# Minibinder design against a bacterial MmcQ/YjbR family DNA-binding protein

Target sequence: MNLKCDPAKAEILREIYPAILPGYHMNKRHWNTVILDGSIDAAEIRSMIDDSYVLVVKGLPKTKRPA

Starting binder sequence: SRRMRRAIEAQFERFLRLDGEAAEAIDEFHRLNGEEDNEAVSRLMLAIFRVGRLFLDVVEDDDYSERMFREIQRALDEAIEALERLQREVERSR

A model of the two together, with the target as the first chain:
């Protein structure tokens, strides 16, 4: 699954986790692809999803953002 | 229950296929239109994140319930709708 991430953090995560790859045909600076193969703990996946959600929402016009 | 666990596991397999289809659609959209932020791409990603969170809730809480199945199904339907919207935008761009 594709997750948005701060560029410096995205690079660090790819070094730590074999299941984290550069973003699939997206802006590779801000995106990682995370393979859901069970190698990454559920709590860590949740944290990455929550961070990514915030970043994607910030990219939307304020009038189009979820509550 | 064992029946409900199987049903939620089937939803997870659908989610994995949906995630792959979304990546392909986003890639094609960016190839045709550039990598600028786009509402349809962003909405699809947010819908996918919601599904992902629900599966994490199931795993972390060991909650293979009908309630979770229904919540996951609603979120999957929203993500499928968002994917179909993006796919229509891709088709219009060709």
């Amino acid at each position: 699954m594709n997750l948005k991430c701060d560029p410096a953090k995205a690079e660090i995560l790819r070094e730590i986790y074999p299941a984290i790859l550069p973003g699939y045909h997206m802006n590779k600076r801000h995106w990682n692809t995370v393979i859901l193969d069970g190698s990454i703990d559920a709590a860590e996946i949740r944290s990455m999803i929550d961070d990514s959600y915030v970043l994607v929402v910030k990219g939307l016009p304020k009038t189009k953002r979820p509550a | 229950s064992r029946r409900m666990r199987r049903a939620i596991e089937a939803q997870f397999e659908r989610f994995l296929r949906l995630d792959g289809e979304a990546a392909e659609a986003i890639d094609e959209f960016h190839r045709l239109n550039g990598e600028e932020d786009n509402e349809a791409v962003s909405r699809l990603m947010l819908a996918i994140f919601r599904v992902g969170r629900l599966f994490l809730d199931v795993v972390e809480d060991d909650d293979y319930s009908e309630r979770m199945f229904r919540e996951i199904q609603r979120a999957l339907d929203e993500a499928i709708e968002a994917l179909e919207r993006l796919q229509r935008e891709v088709e219009r761009s060709r």

Every structure and outcome here comes from computational prediction, and none is a lab measurement.

1. The predicted binding outlook for I48T is neutral. In the binder's second helix, I48 only grazes target M1, and the smaller, more polar threonine does the same. Binder D19 stops packing against M1, at no evident cost. The starting design remains the baseline, the best design so far, on which the next mutation is made.

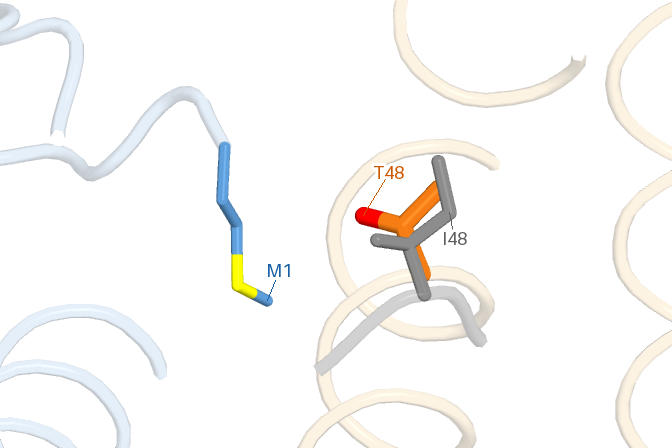
I48T beside target M1, with the old side chain in gray, the new one in orange and the target in blue. Throughout, dashed lines are the polar contacts of just the one model drawn; the text goes by what most predictions agree on, which may be fewer bonds.

2. The binder with R53L is expected to bind about as avidly as the baseline. R53, in helix 2, lies against target I49 and Y53 and forms a salt bridge with target D50. Leucine keeps only the I49 contact, while binder D37 gains one with target G59. The salt bridge seems dispensable here, but the mutation offers no advantage and is not kept.

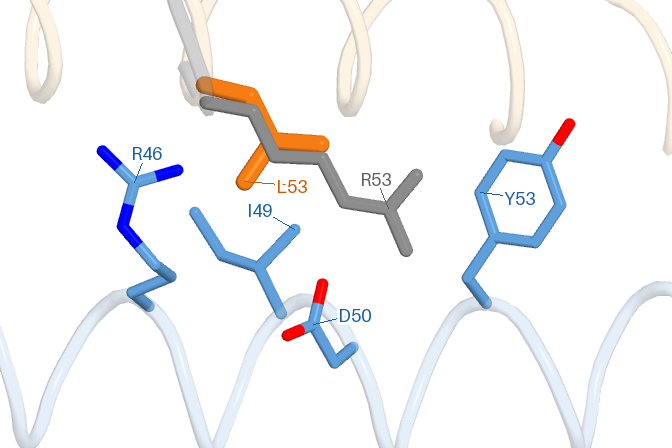
R53L with target R46, I49, D50 and Y53.

3. For F49W, the prediction is weaker binding than the baseline. Binder F49, in helix 2, sits among target M1, L3, I49, S52, Y53 and V56. Tryptophan retains these neighbors, reaches target W31 and donates a hydrogen bond to the backbone of target N2. The added contacts do not explain the decline, though the larger ring may fit this mostly hydrophobic pocket less comfortably. F49 stays.

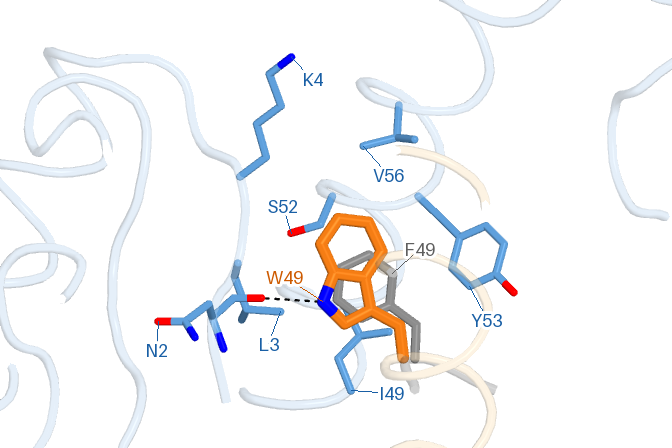
F49W among target N2, L3, K4, I49, S52, Y53 and V56.

4. M45L appears to improve predicted binding. The helix 2 methionine rests against target N2 and W31, whereas leucine contacts W31 and V56, trading a polar neighbor for a nonpolar one. A branched, less flexible side chain plausibly suits this hydrophobic patch better. Binder D37 also meets target G59. M45L is carried into the baseline.

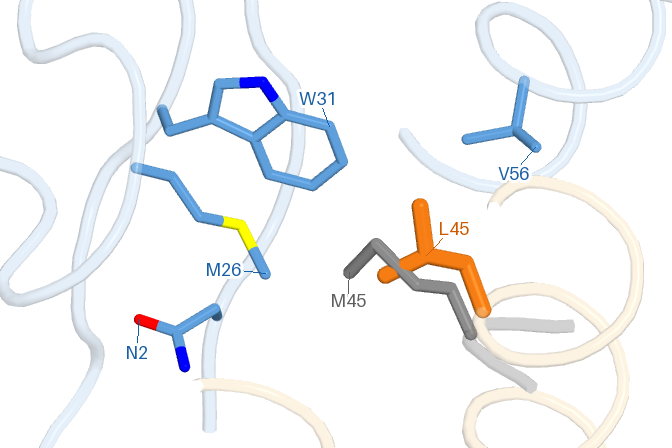
M45L with target N2, M26, W31 and V56.

5. The computed binding outlook for A23G is positive. In helix 1, the alanine packs against target H25; glycine instead hydrogen-bonds to H25 through its backbone. Binder D27 also gains hydrogen bonds to H25 and to the backbone of target M26. Removing the methyl group may let the helix settle against this target loop. The baseline becomes A23G/M45L.

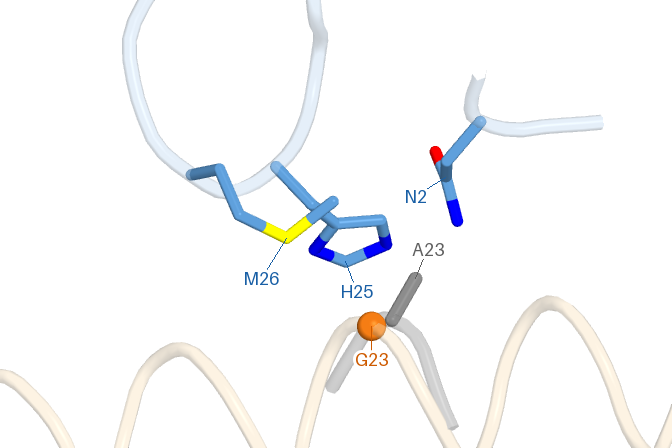
A23G beside target N2, H25 and M26.

6. The binder with H30E is predicted to bind less avidly than the baseline. H30, in helix 1, makes only glancing contact with target M26, and glutamate finds no lasting partner. Binder D19 gains a hydrogen bond to the backbone of target M1, but binder D27 loses its bond to target H25. An extra negative charge one turn from D27 may disturb that bond. H30 is retained.

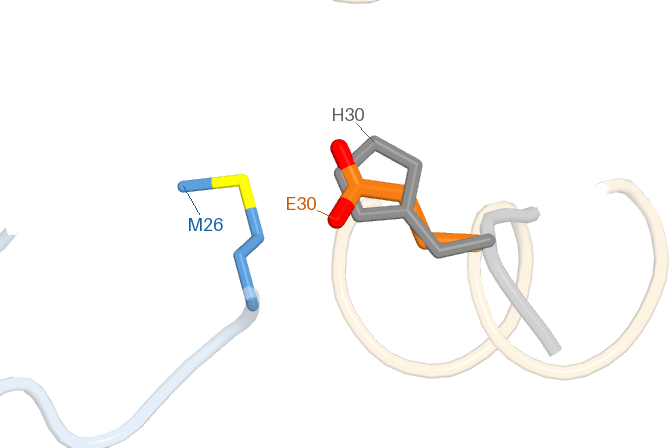
H30E beside target M26.

7. For G20D, the prediction is stronger binding than the baseline. G20, in helix 1, hardly reaches target H25, while aspartate hydrogen-bonds to it. Next door, binder D19 gains hydrogen bonds with target N2 involving both backbone and side-chain atoms. These polar links seem to outweigh the loss of the bond from binder E60 to the backbone of target A43. The baseline becomes G20D/A23G/M45L.

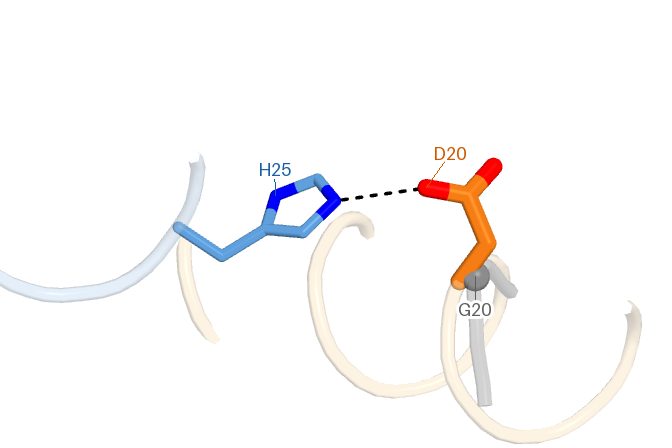
G20D beside target H25.

8. F12P appears to impair modelled binding. The helix 1 phenylalanine leans on target L36, and proline has no stable target contact. Binder D19 loses its backbone hydrogen bond to target N2, and binder R50 its bond to target Y53. Binder R53 shifts from Y53 toward the like-charged target R46. Both lost packing and proline's tendency to distort helices could contribute. The variant is dropped.

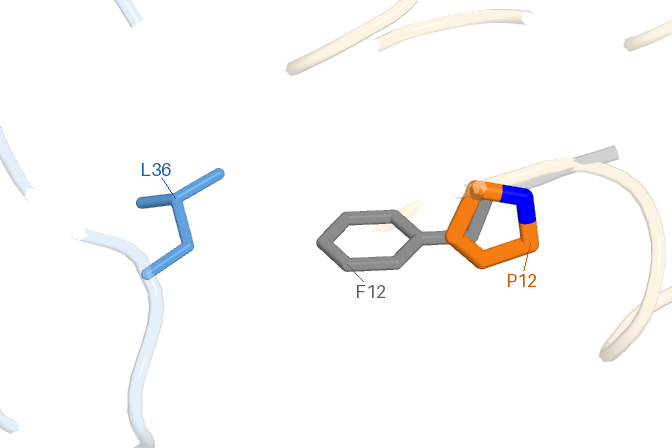
F12P beside target L36.

9. E24R has a neutral predicted binding outlook. Glutamate and arginine both merely brush target H25 from helix 1, and no other contacts change. Tolerance of a charge reversal suggests that this side chain contributes little to the interface. The baseline keeps E24.

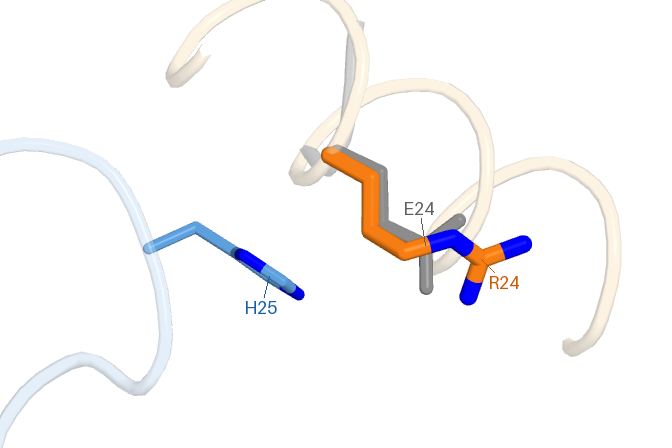
E24R beside target H25.

10. With E60L, the binder is expected to bind less tightly than the baseline. E60, in helix 2, contacts target A42 and forms a salt bridge with target R46. Leucine packs against target A42, A43 and R46 but offers the arginine no polar partner, a plausible cost. Binder R53 also moves close to R46, pairing like charges, and binder D19 loses its hydrogen bonds with target N2. E60 stays.

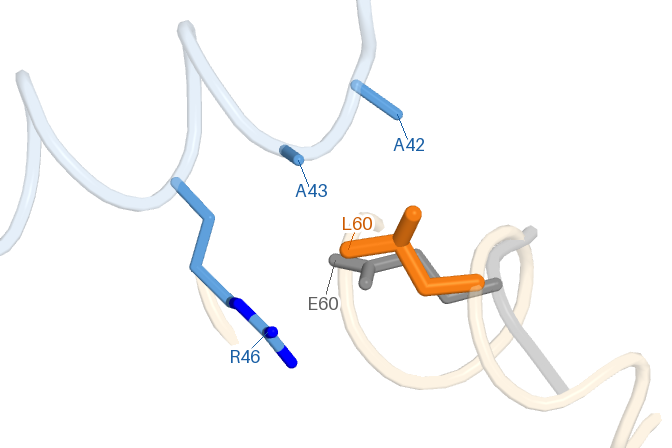
E60L with target A42, A43 and R46.

11. For the reversion G23A, the prediction is much weaker binding than the baseline. Binder G23 lightly touches target N2, H25 and M26. The restored methyl group packs against H25, and the hydrogen bonds between binder D19 and target N2 disappear, although binder E60 regains its bond to the backbone of target A43. Even a small side chain seems to hinder the close approach of helix 1. Glycine is kept.

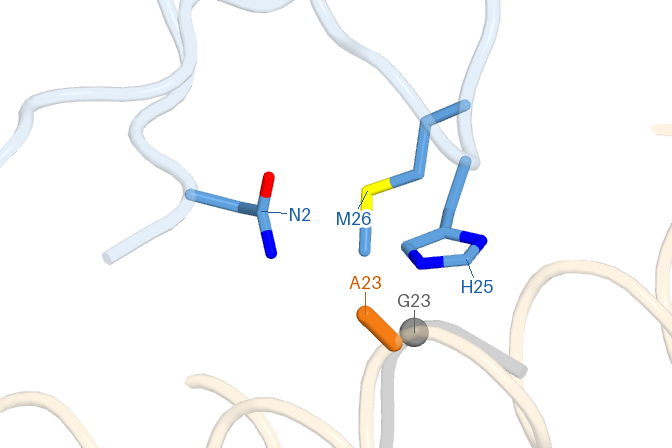
G23A beside target N2, H25 and M26.

12. L46E appears to impair predicted binding severely. L46, in helix 2, nestles among target Y53, V56, V57 and P66. Glutamate keeps Y53 and P66 but loses the valines, and binder R50 no longer hydrogen-bonds to Y53. The likely cause is a carboxylate placed in a hydrophobic patch, where shedding water is costly. The variant is discarded.

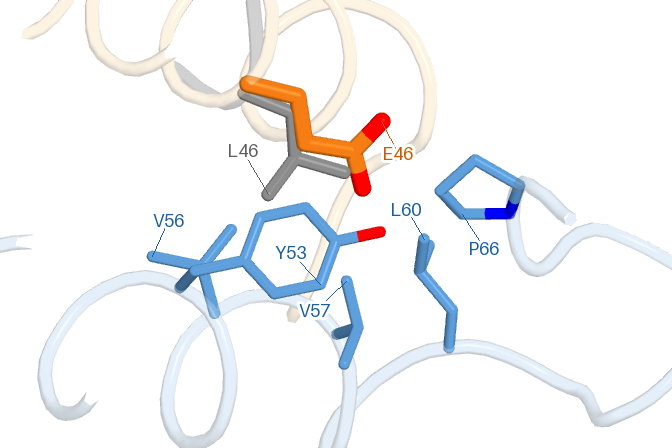
L46E among target Y53, V56, V57, L60 and P66.

13. The modelled binding outlook for D27N is negative. D27, in helix 1, hydrogen-bonds to target H25 and the backbone of target M26. Asparagine still touches H25 but makes neither bond, suggesting that the charged carboxylate is the better acceptor here. The bond from binder R50 to target Y53 also goes, and new contacts, including a hydrogen bond from binder E35 to target N27, do not compensate. D27 stays.

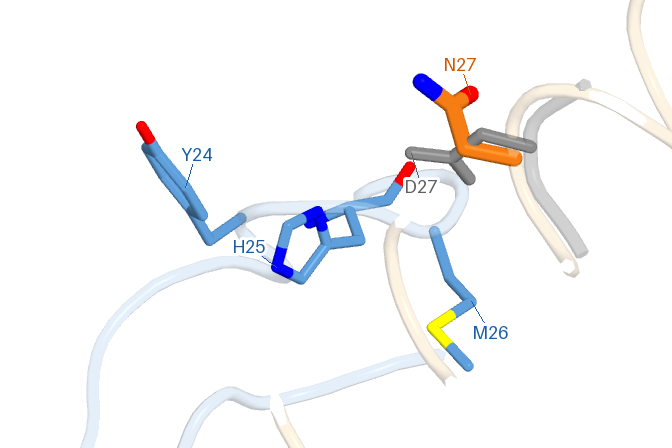
D27N with target Y24, H25 and M26.

14. The binder with G23S is predicted to bind far less avidly than the baseline. Where glycine only skims the target, serine packs against target H25 and hydrogen-bonds to target N2. Binder D19, however, loses its own bonds with N2 and bonds to the backbone of target M1 instead. As with alanine, the inference is that this spot lacks room for a side chain. G23 remains.

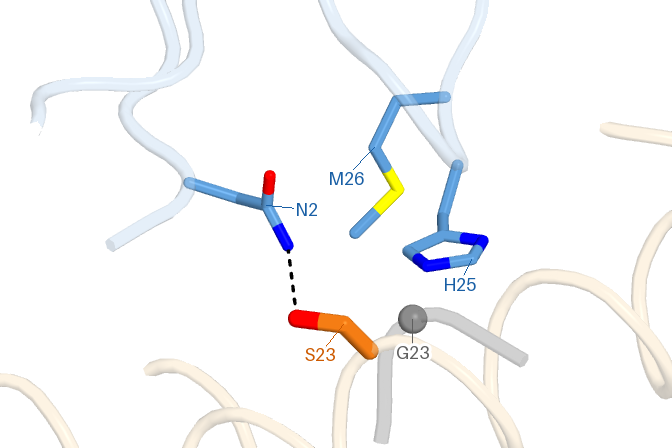
G23S beside target N2, H25 and M26.

15. For E60Q, predicted binding is essentially unchanged from the baseline. Glutamine preserves the contact with target A42 and replaces the salt bridge to target R46 with a hydrogen bond. Taken with the leucine variant, this suggests that a polar partner for R46 matters more than a full charge at this position. The baseline keeps E60.

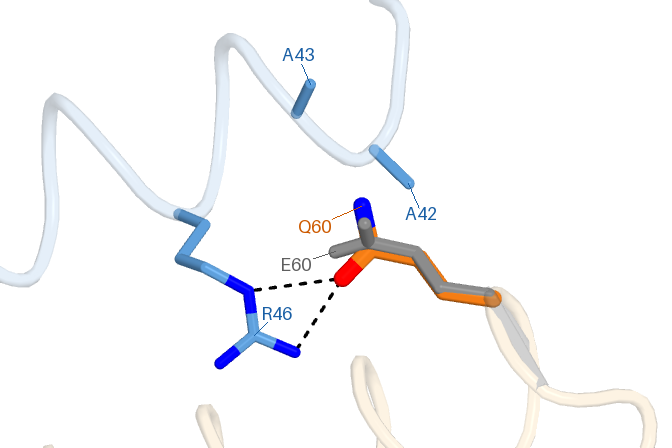
E60Q with target A42, A43 and R46.

16. G52L appears to weaken computed binding greatly. G52, in helix 2, scarcely contacts target I49, whereas leucine reaches target M1, L36 and I49. Binder F15 loses its packing against M1 and binder D19 loses backbone-mediated bonds with target N2, so the added bulk probably displaces the target's N-terminus. Gains elsewhere, including a salt bridge from binder D37 to target K4, do not offset this. G52 stays.

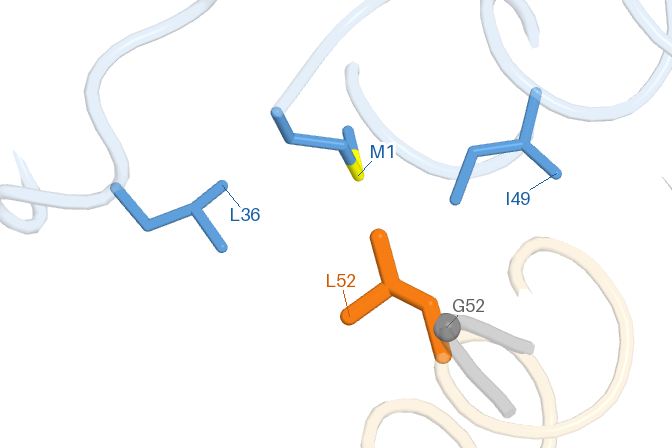
G52L with target M1, L36 and I49.

17. The predicted binding outlook for I26Y is strongly negative. Both residues pack against target M26 from helix 1, and the only other change is a new contact between binder E24 and target H25. The contacts do not account for so large a drop; the bigger, more polar tyrosine may simply fit poorly. I26 is retained.

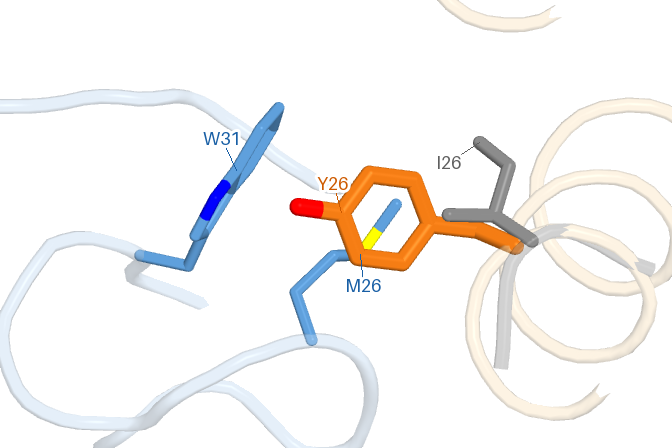
I26Y beside target M26 and W31.

18. With F49I, the binder is expected to bind about as well as the baseline. Isoleucine keeps target I49, S52 and Y53 but gives up target M1, L3 and V56, and binder R50 loses its bond to Y53. Binder S42 gains a hydrogen bond to the backbone of target G59, and binder L46 reaches target L60, which may balance those losses. The mutation is not adopted.

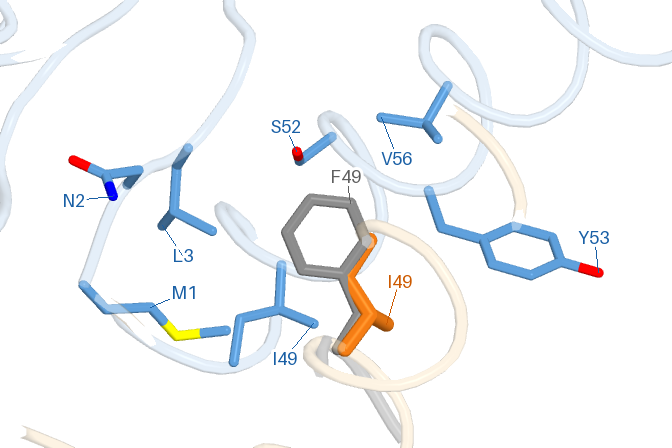
F49I among target M1, N2, L3, I49, S52, Y53 and V56.

19. For E39Q, the prediction is binding on a par with the baseline. E39, early in helix 2, lies against target L60 and K64 and forms a salt bridge with the lysine. Glutamine retains only the packing against K64, so this charge pair seems to add little. The baseline is unchanged.

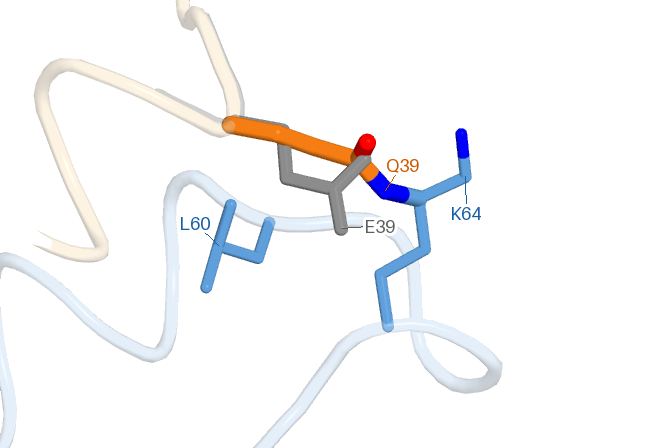
E39Q beside target L60 and K64.

The best design overall is G20D/A23G/M45L. It is predicted to bind far better than the starting design, and its interface is modelled with confidence.

Final binder sequence: SRRMRRAIEAQFERFLRLDDEAGEAIDEFHRLNGEEDNEAVSRLLLAIFRVGRLFLDVVEDDDYSERMFREIQRALDEAIEALERLQREVERSR

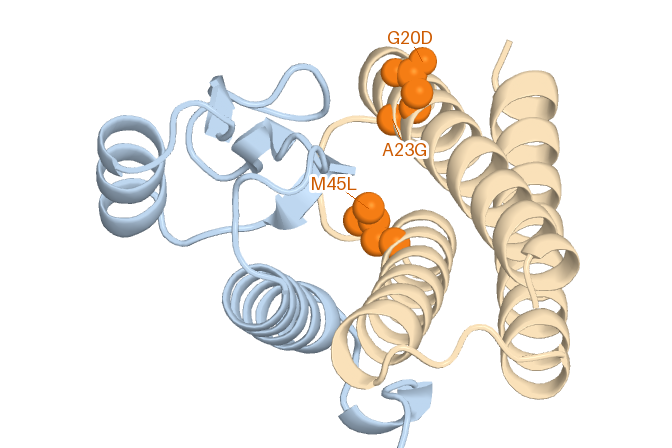
The final complex, with the target in pale blue, the binder in pale orange and the side chains changed by G20D/A23G/M45L as orange spheres.

Against this target, the predictions favor a hydrophobic center on binder helix 2. L45 meets target W31 and V56, L46 covers target Y53, V56, V57 and P66, and F49 fills the pocket between the target's N-terminus and the helix bearing Y53. Leucine is preferred to methionine at position 45, and position 49 accepts phenylalanine or isoleucine. On helix 1, F12 and I26 add nonpolar contacts with target L36 and M26, respectively.

They also favor a close, hydrogen-bonded fit of helix 1 against target N2, H25 and M26, with glycine at binder position 23 and aspartates at 19, 20 and 27. Binder position 60 does best with a polar partner for target R46, either glutamate or glutamine. Binder positions 24, 39, 48 and 53 each tolerate the one substitution tried.

The changes most strongly disfavored in the binder are alanine or serine at 23, leucine at 52, tyrosine at 26 and glutamate at 46. Proline at 12, asparagine at 27, glutamate at 30, tryptophan at 49 and leucine at 60 also lower predicted binding. Several of these add contacts of their own while disrupting others, so a mutation is best judged by its effect on the whole interface.